# Recognition of a Colletotrichum EthD domain-containing protein by a minibinder

The target is an EthD domain-containing protein from Colletotrichum.

Target sequence: MAYRLLLFLYRKDGITHAEFRDHYEYIHIPLTRELTGSLFPSLHARRYIERSPDGGANVLVGDKSAAGDECDAVVEIAFRDEEAARAFFAATNNGEVEDRLRKDTAHFLDRERMRVVKIGESFETRRDD

Starting binder sequence: MSEAKREVIEAIFRILRYAVKYYDGEEAEEIARIALKSFAEMYKKQFGKDDEEFVSGLRKEKDKFVKEVEKINGKKAKVLKRLLDKIIEELKQ

Modelled complex:
């Protein structure tokens, strides 16, 4: 049974949303793939919340006064099963791998605001045609 | 040169300028190495190998970038030139 996580990520103070995305896509993800190899998740989907020129989220519905409080990215991470997820966590929460990944996240990510939750049931409906 | 290839070159040097601006020494080199490896892999998958136009454009921008970095830090410039030259050779093969 697939093991899925949902992450809510905020950029580090002092960098732009574009710098946050660039670091995540071109530095952190490649570093994580290099360090974990075949243990890397079967899916790592980064969804960057669209920003206006002033840096606030482009809120389409709801309280636009809270646009500055929206996260910079919503990320889904999926593993084939719980065993694969546990292997990944063991590899990344230990020793030099953990140290390098934590050091790298400190460059672009506000770790104090980060939230990670387990996805439970997941349902999807698509248009048939 | 296509806009997609131009955008890749722009992204490469945007990341390298980010590394030069915010990091020093081994840290800047590590960030640059990881990013360049990732771009090389992405480029080969998307466009194939031995793209003379892309390589020429990349080399031209490398020459400008290295001259700019030399004004700030000659050691960084030498390291970044070496990493860029390595990637350019890889893309030619």
């Amino acid at each position: 049974m697939a093991y899925r996580l949902l992450l809510f990520l905020y950029r580090k103070d002092g960098i732009t949303h574009a710098e946050f995305r660039d670091h995540y896509e071109y530095i952190h993800i490649p570093l994580t793939r290099e360090l974990t190899g075949s243990l890397f998740p079967s899916l790592h989907a980064r969804r960057y919340i669209e920003r206006s020129p002033d840096g606030g989220a482009n809120v389409l519905v709801g309280d636009k006064s809270a646009a500055g409080d929206e996260c910079d990215a919503v990320v889904e991470i999926a593993f084939r099963d719980e065993e694969a997820a546990r292997a990944f966590f063991a590899a990344t929460n230990n020793g030099e791998v953990e140290d390098r990944l934590r050091k790298d996240t400190a460059h672009f990510l506000d770790r104090e605001r980060m939230r990670v939750v387990k996805i439970g049931e997941s349902f999807e409906t698509r248009r048939d045609d | 040169m296509s806009e997609a290839k131009r955008e890749v070159i722009e992204a490469i040097f945007r990341i390298l300028r980010y590394a030069v601006k915010y990091y020093d020494g081994e840290e800047a080199e590590e960030i640059a190495r990881i990013a360049l490896k990732s771009f090389a892999e992405m480029y080969k998958k998307q466009f194939g190998k031995d793209d003379e136009e892309f390589v020429s454009g990349l080399r031209k921008e490398k020459d400008k970038f290295v001259k700019e970095v030399e004004k700030i830090n000659g050691k960084k410039a030498k390291v970044l030139k070496r990493l860029l030259d390595k990637i350019i050779e890889e893309l030619k093969q």

All complexes described here are computer models, and the binding outcomes drawn from them are predictions, not measurements.

## The first helix and the adjoining loop

The first round introduces I15A in the binder's first helix, and predicted binding is greatly improved. Isoleucine lies against target Asp22 and Tyr26, whereas alanine meets Tyr26 and Ile27. The binder shifts, bringing its Ala11 to target Tyr26 and its Tyr22 to target His23 and His107, although its Tyr18 loses a hydrogen bond to His23. The smaller side chain probably lets the helix seat better. This variant becomes the reference, the design on which further mutations are made and judged.

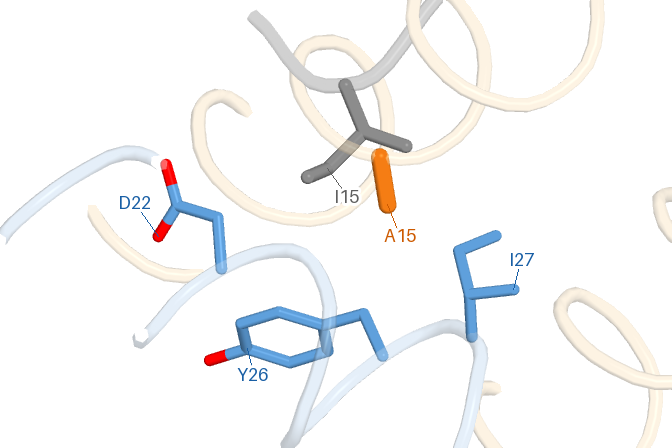
I15A beside target Asp22, Tyr26 and Ile27, with the old side chain gray, the new one orange and target residues blue. Each close-up shows one of several predicted models, with close polar atoms joined by dashes; the text counts only contacts that most of the models share.

Y23S, in the binder's loop, scores far below the reference. Tyrosine rests against target Lys103 and His107 and hydrogen-bonds to Asp104; serine holds no stable contact. It keeps a hydroxyl but apparently lacks the reach and surface of the ring.

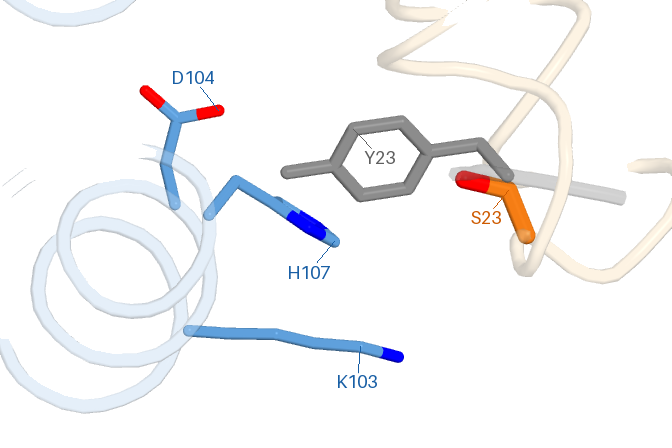
Y23S with target Lys103, Asp104 and His107.

With R14Y in the first helix, the modelled interface deteriorates. Arginine forms a salt bridge with target Asp22, despite the nearby positive charge of target Arg21. Tyrosine touches target Glu19 and Asp22 but offers these acids no opposite charge, a likely reason for the decline.

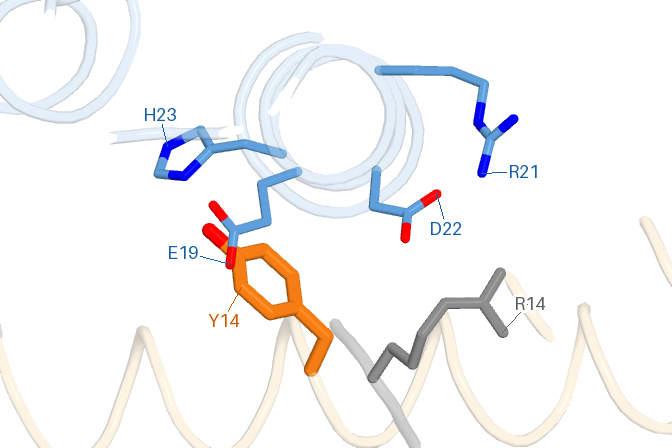
R14Y with target Glu19, Arg21, Asp22 and His23.

A11D, a turn earlier, leaves predicted binding essentially unchanged. Aspartate keeps alanine's contact with target Tyr26 and adds a hydrogen bond, perhaps offset by the cost of drawing a carboxylate out of water. Alanine stays.

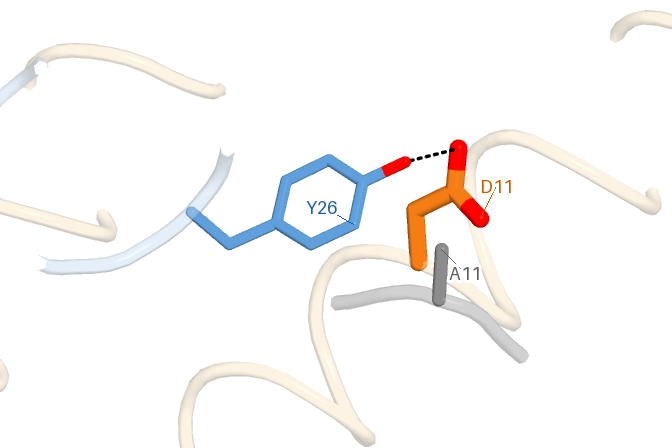
A11D beside target Tyr26.

## The paired helices

The next round combines E30D and I34N in the second helix, and the variant ranks lower. Either acid at binder position 30 pairs with target Arg100. Binder Ile34 covers target Pro30, Leu31 and Glu34, while asparagine loses Leu31. A polar amide seems a poor match for this largely nonpolar patch, though this round alone cannot separate the mutations.

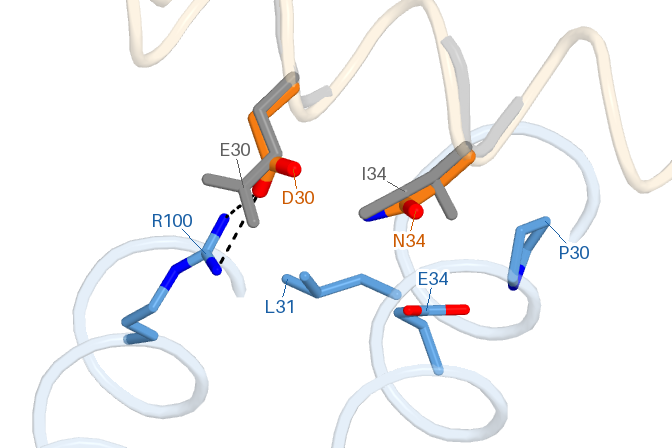
I34N and E30D with target Pro30, Leu31, Glu34 and Arg100.

A11V and E27D, one in each helix, together score level with the reference and are not retained. Valine still touches target Tyr26, and aspartate preserves glutamate's salt bridge with target Lys103. Each replacement appears to do the job of its predecessor.

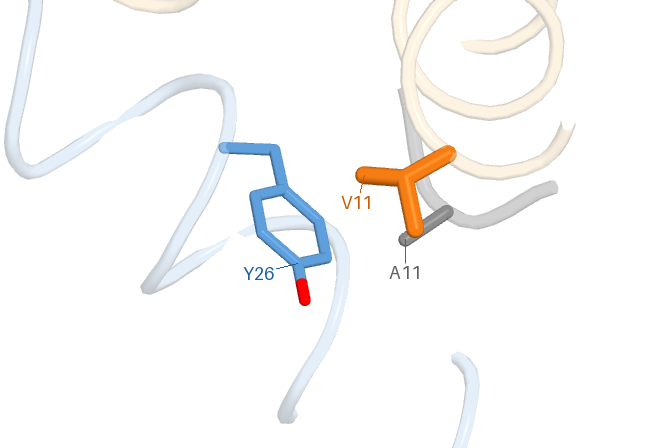
A11V beside target Tyr26.

Pairing Y18K in the first helix with A35Y in the second makes no appreciable difference to the ranking. Binder Tyr18 lies along target Glu19 and Asp22; lysine hydrogen-bonds to the Glu19 backbone and stretches across Asp22, His23 and Ile27. At binder position 35, alanine scarcely reaches the target, while tyrosine meets its Tyr26. The contacts do not explain the lack of gain, and neither mutation is kept.

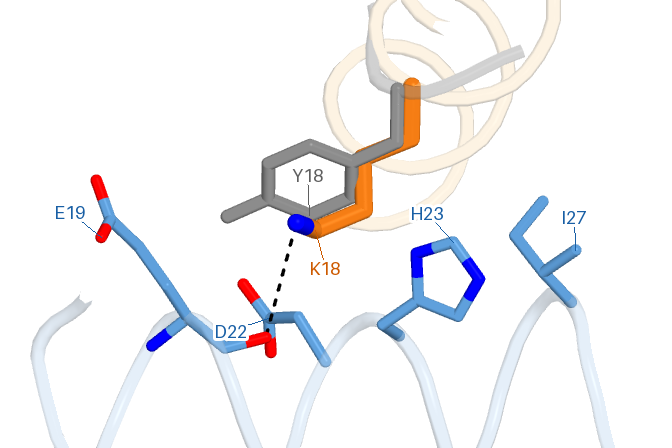
Y18K with target Glu19, Asp22, His23 and Ile27.

The second-helix variant I34K is predicted to bind far worse. The binder can no longer be placed reliably, so the lysine's contacts are unknown. A charge presumably sits poorly where isoleucine covered target Pro30 and Leu31, even with target Glu34 nearby.

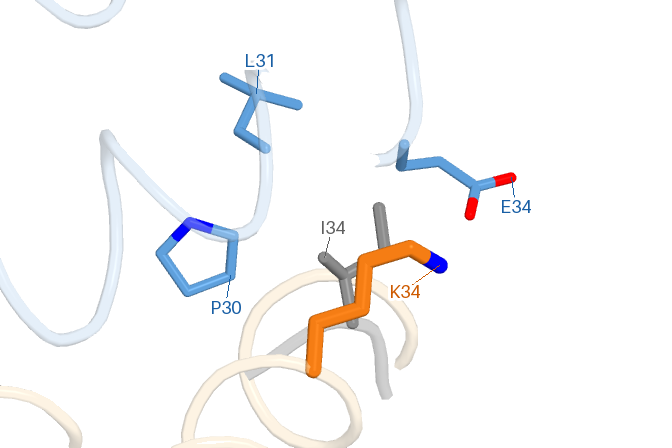
I34K with target Pro30, Leu31 and Glu34.

## The middle of the first helix

When R14Y and A15F are made together, predicted binding is sharply reduced, and the modelled arrangement is too uncertain to interpret. R14Y, already unfavorable alone, removes the charge that paired with target Asp22. Phenylalanine may add crowding where alanine fitted against target Tyr26 and Ile27.

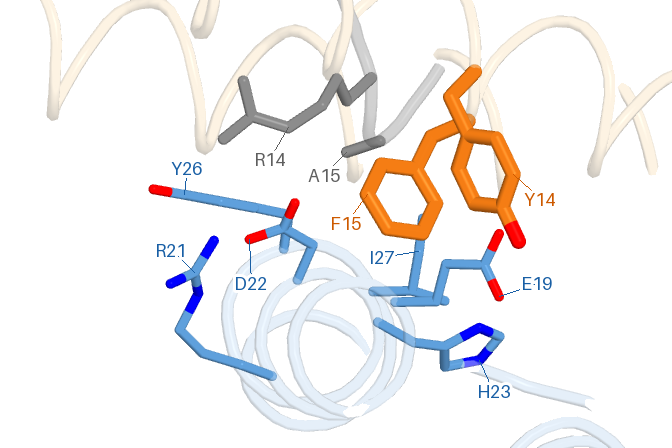
A15F and R14Y with target Glu19, Arg21, Asp22, His23, Tyr26 and Ile27.

A15L with Y18Q ranks far lower than the reference. Leucine adds target Asp22 to alanine's partners, while glutamine gives up tyrosine's hold on target Glu19 and Asp22 and only grazes the surface. Binder Ala11 and Tyr22 lose the contacts with target Tyr26 and His23 that came with I15A. This is consistent with bulk at position 15 unseating the helix, although glutamine may share the blame.

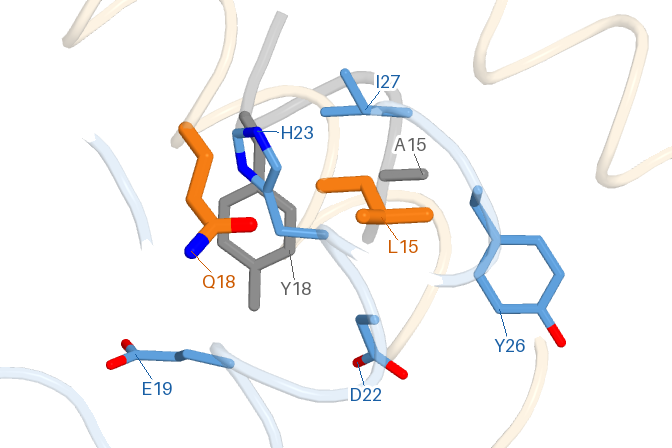
A15L and Y18Q with target Glu19, Asp22, His23, Tyr26 and Ile27.

R14N, joined by E27F in the second helix, scores below the reference. The salt bridges to target Asp22 and Lys103 both disappear, and neither new side chain does more than brush the target. Lost charge pairing is a plausible cause, but the round does not show which loss matters.

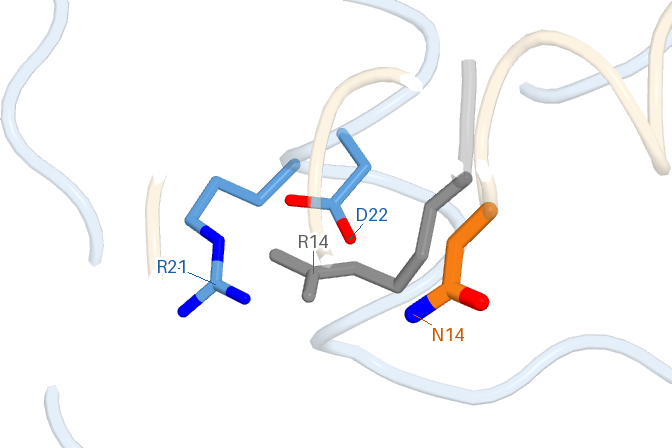
R14N with target Arg21 and Asp22.

With Y18E, the modelled interface improves. In place of tyrosine's contacts with target Glu19 and Asp22, glutamate lies against target His23 and hydrogen-bonds to it. Binder Ile12 also reaches target Tyr26, and binder Arg14 meets target Ala18 and Glu19. These gains seem to outweigh both the like charge of Glu19 near the new glutamate and a lost salt bridge from binder Lys37 to target Glu34. The reference now carries I15A and Y18E.

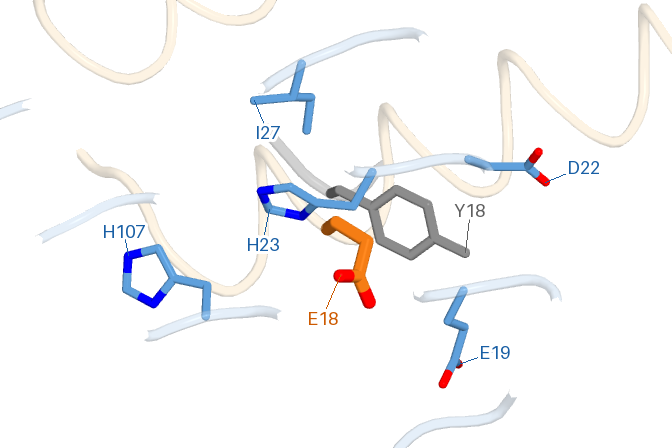
Y18E with target Glu19, Asp22, His23, Ile27 and His107.

The following round makes E18L and A19I, and the design ranks higher than this new reference. Leucine gives up the hydrogen bond but removes the like charge near target Glu19 and spreads over target Asp22, His23 and Ile27. Isoleucine settles against Ile27, which alanine hardly reached, and the salt bridge from binder Lys37 returns. Better nonpolar coverage of Ile27 may explain the gain, though neither mutation can be credited alone. Both are carried forward.

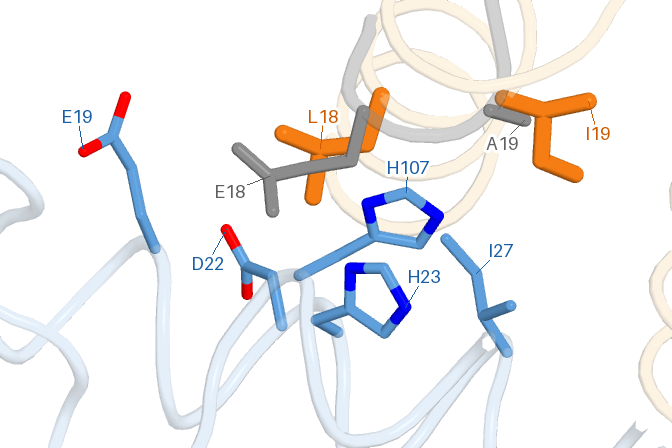
E18L and A19I with target Glu19, Asp22, His23, Ile27 and His107.

## The flanking positions and the loop

A11I, in the first helix, scores about the same as the reference and is set aside. Isoleucine touches target Tyr26, as alanine does. Binder Phe39 gains contact with that ring, while binder Arg14 and Ala15 lose their close fit to target Asp22 and Ile27, suggesting an even trade.

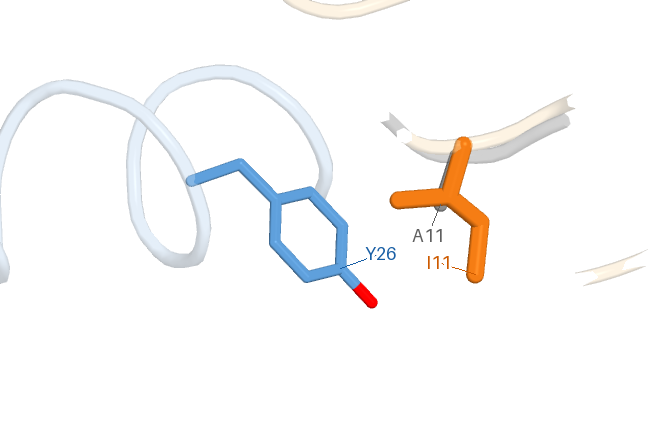
A11I beside target Tyr26.

After A11V and the second-helix mutation K37R, predicted binding is effectively unchanged. Valine maintains the contact with target Tyr26, and arginine, positive like lysine, maintains the salt bridge with target Glu34. The surrounding contacts shift as they do with A11I, and the reference stands.

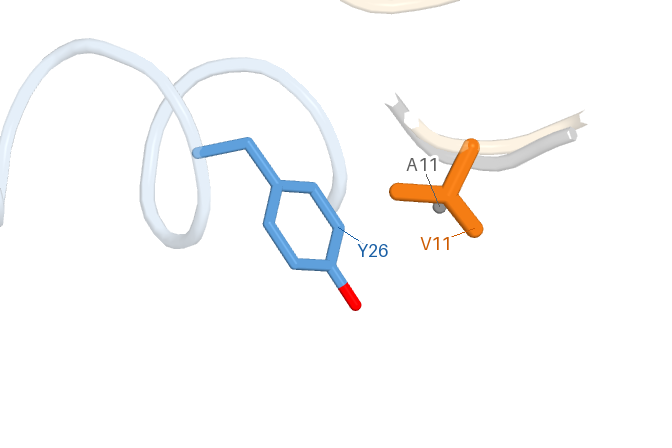
A11V next to target Tyr26.

E30D, now alone in the second helix, ranks alongside the reference and is not adopted. The shorter acid still reaches target Arg100. This points to I34N as the cause of the earlier paired decline, although the rest of the binder has changed since.

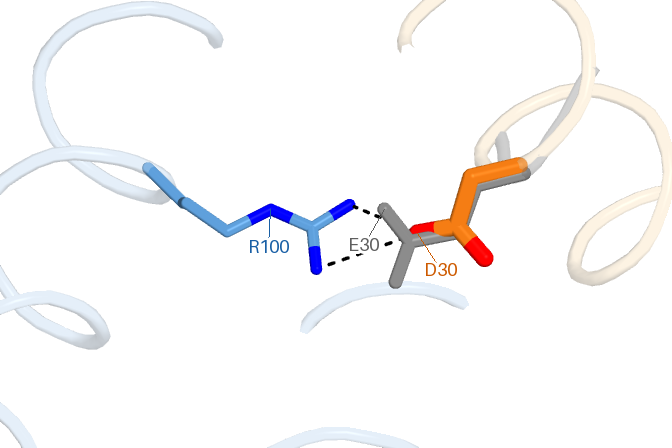
E30D with target Arg100.

The loop variant Y23R is predicted to bind worse. Arginine forms a salt bridge with target Asp104 and both touches and hydrogen-bonds to His107, but lacks tyrosine's contact with Lys103. Binder Tyr22 loses target His23 and its hydrogen bond to the His107 backbone, and binder Leu18 loses target Ile27. The new charge pair apparently cannot repay the disturbance to its neighbors.

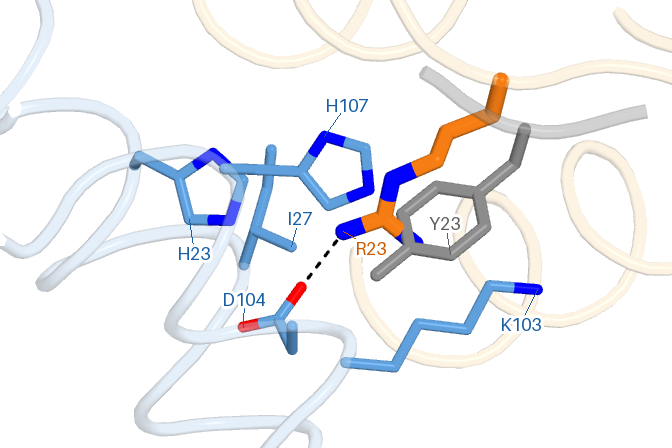
Y23R with target His23, Ile27, Lys103, Asp104 and His107.

E27K reverses a charge early in the second helix, and the modelled interface holds steady. Glutamate forms a salt bridge with target Lys103, whereas lysine finds no lasting partner, and binder Tyr23 loses touch with Lys103 too. The bridge thus seems dispensable, which makes R14N the likelier liability in its earlier pairing with E27F. The reference keeps glutamate.

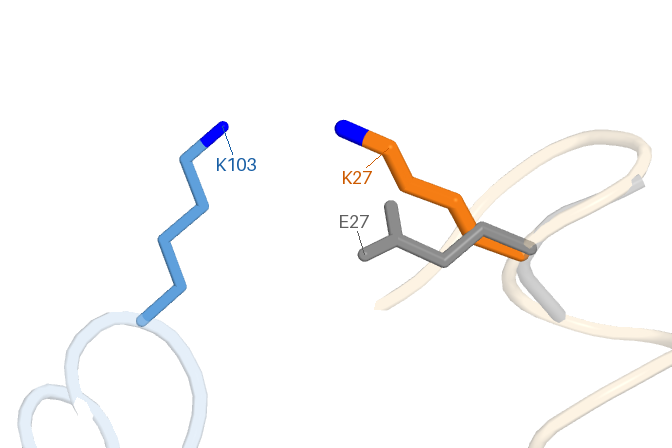
E27K with target Lys103.

Y23S, made in the loop of the current reference, greatly reduces predicted binding. Of tyrosine's contacts with target Lys103, Asp104 and His107, serine retains only a glancing one with His107. Binder Leu18 and Tyr22 suffer the same losses as with arginine, suggesting that the ring also helps hold these residues against the target.

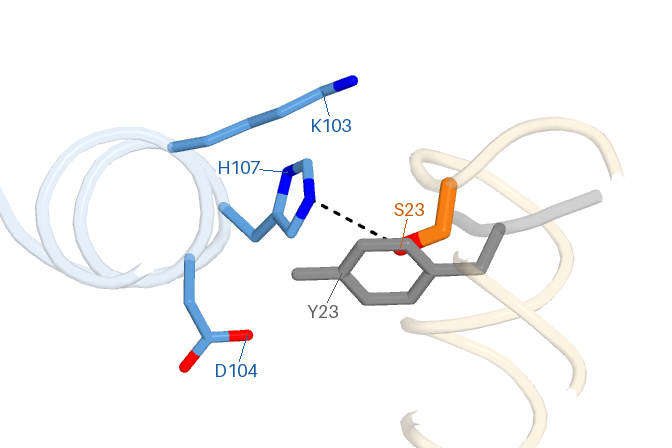
Y23S near target Lys103, Asp104 and His107.

## The interface as a whole

The best design of the series differs from the start by I15A, Y18L and A19I. It is predicted to bind far better than the starting binder, and its interface is modelled with confidence.

Final binder sequence: MSEAKREVIEAIFRALRLIVKYYDGEEAEEIARIALKSFAEMYKKQFGKDDEEFVSGLRKEKDKFVKEVEKINGKKAKVLKRLLDKIIEELKQ

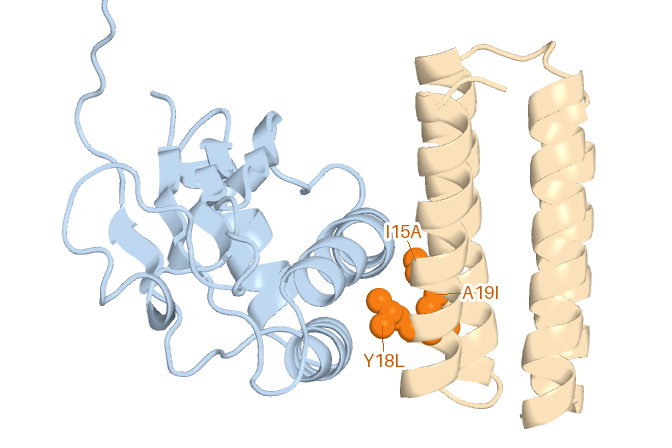
The whole final complex, with the target pale blue, the binder pale orange and side chains that differ from the start as orange spheres.

The predictions favor a first helix that fits closely over target Asp22, His23, Tyr26 and Ile27. Alanine suits binder position 15, where every design with a larger residue ranks far lower. Leu18 with Ile19 is the best combination tried beside it, though glutamate also outranks tyrosine at 18. Binder Arg14 is favored opposite target Asp22, Tyr23 against target Asp104 and His107, and the nonpolar Ile34 over target Pro30 and Leu31.

Other binder positions are more permissive in the models: 11 accepts alanine, aspartate, valine or isoleucine, 27 tolerates charge reversal, and 30 and 37 accept replacements of the same charge. The predictions argue against bulk at 15, loss of the positive charge at 14, replacement of the tyrosine at 23, and a polar or charged side chain at 34.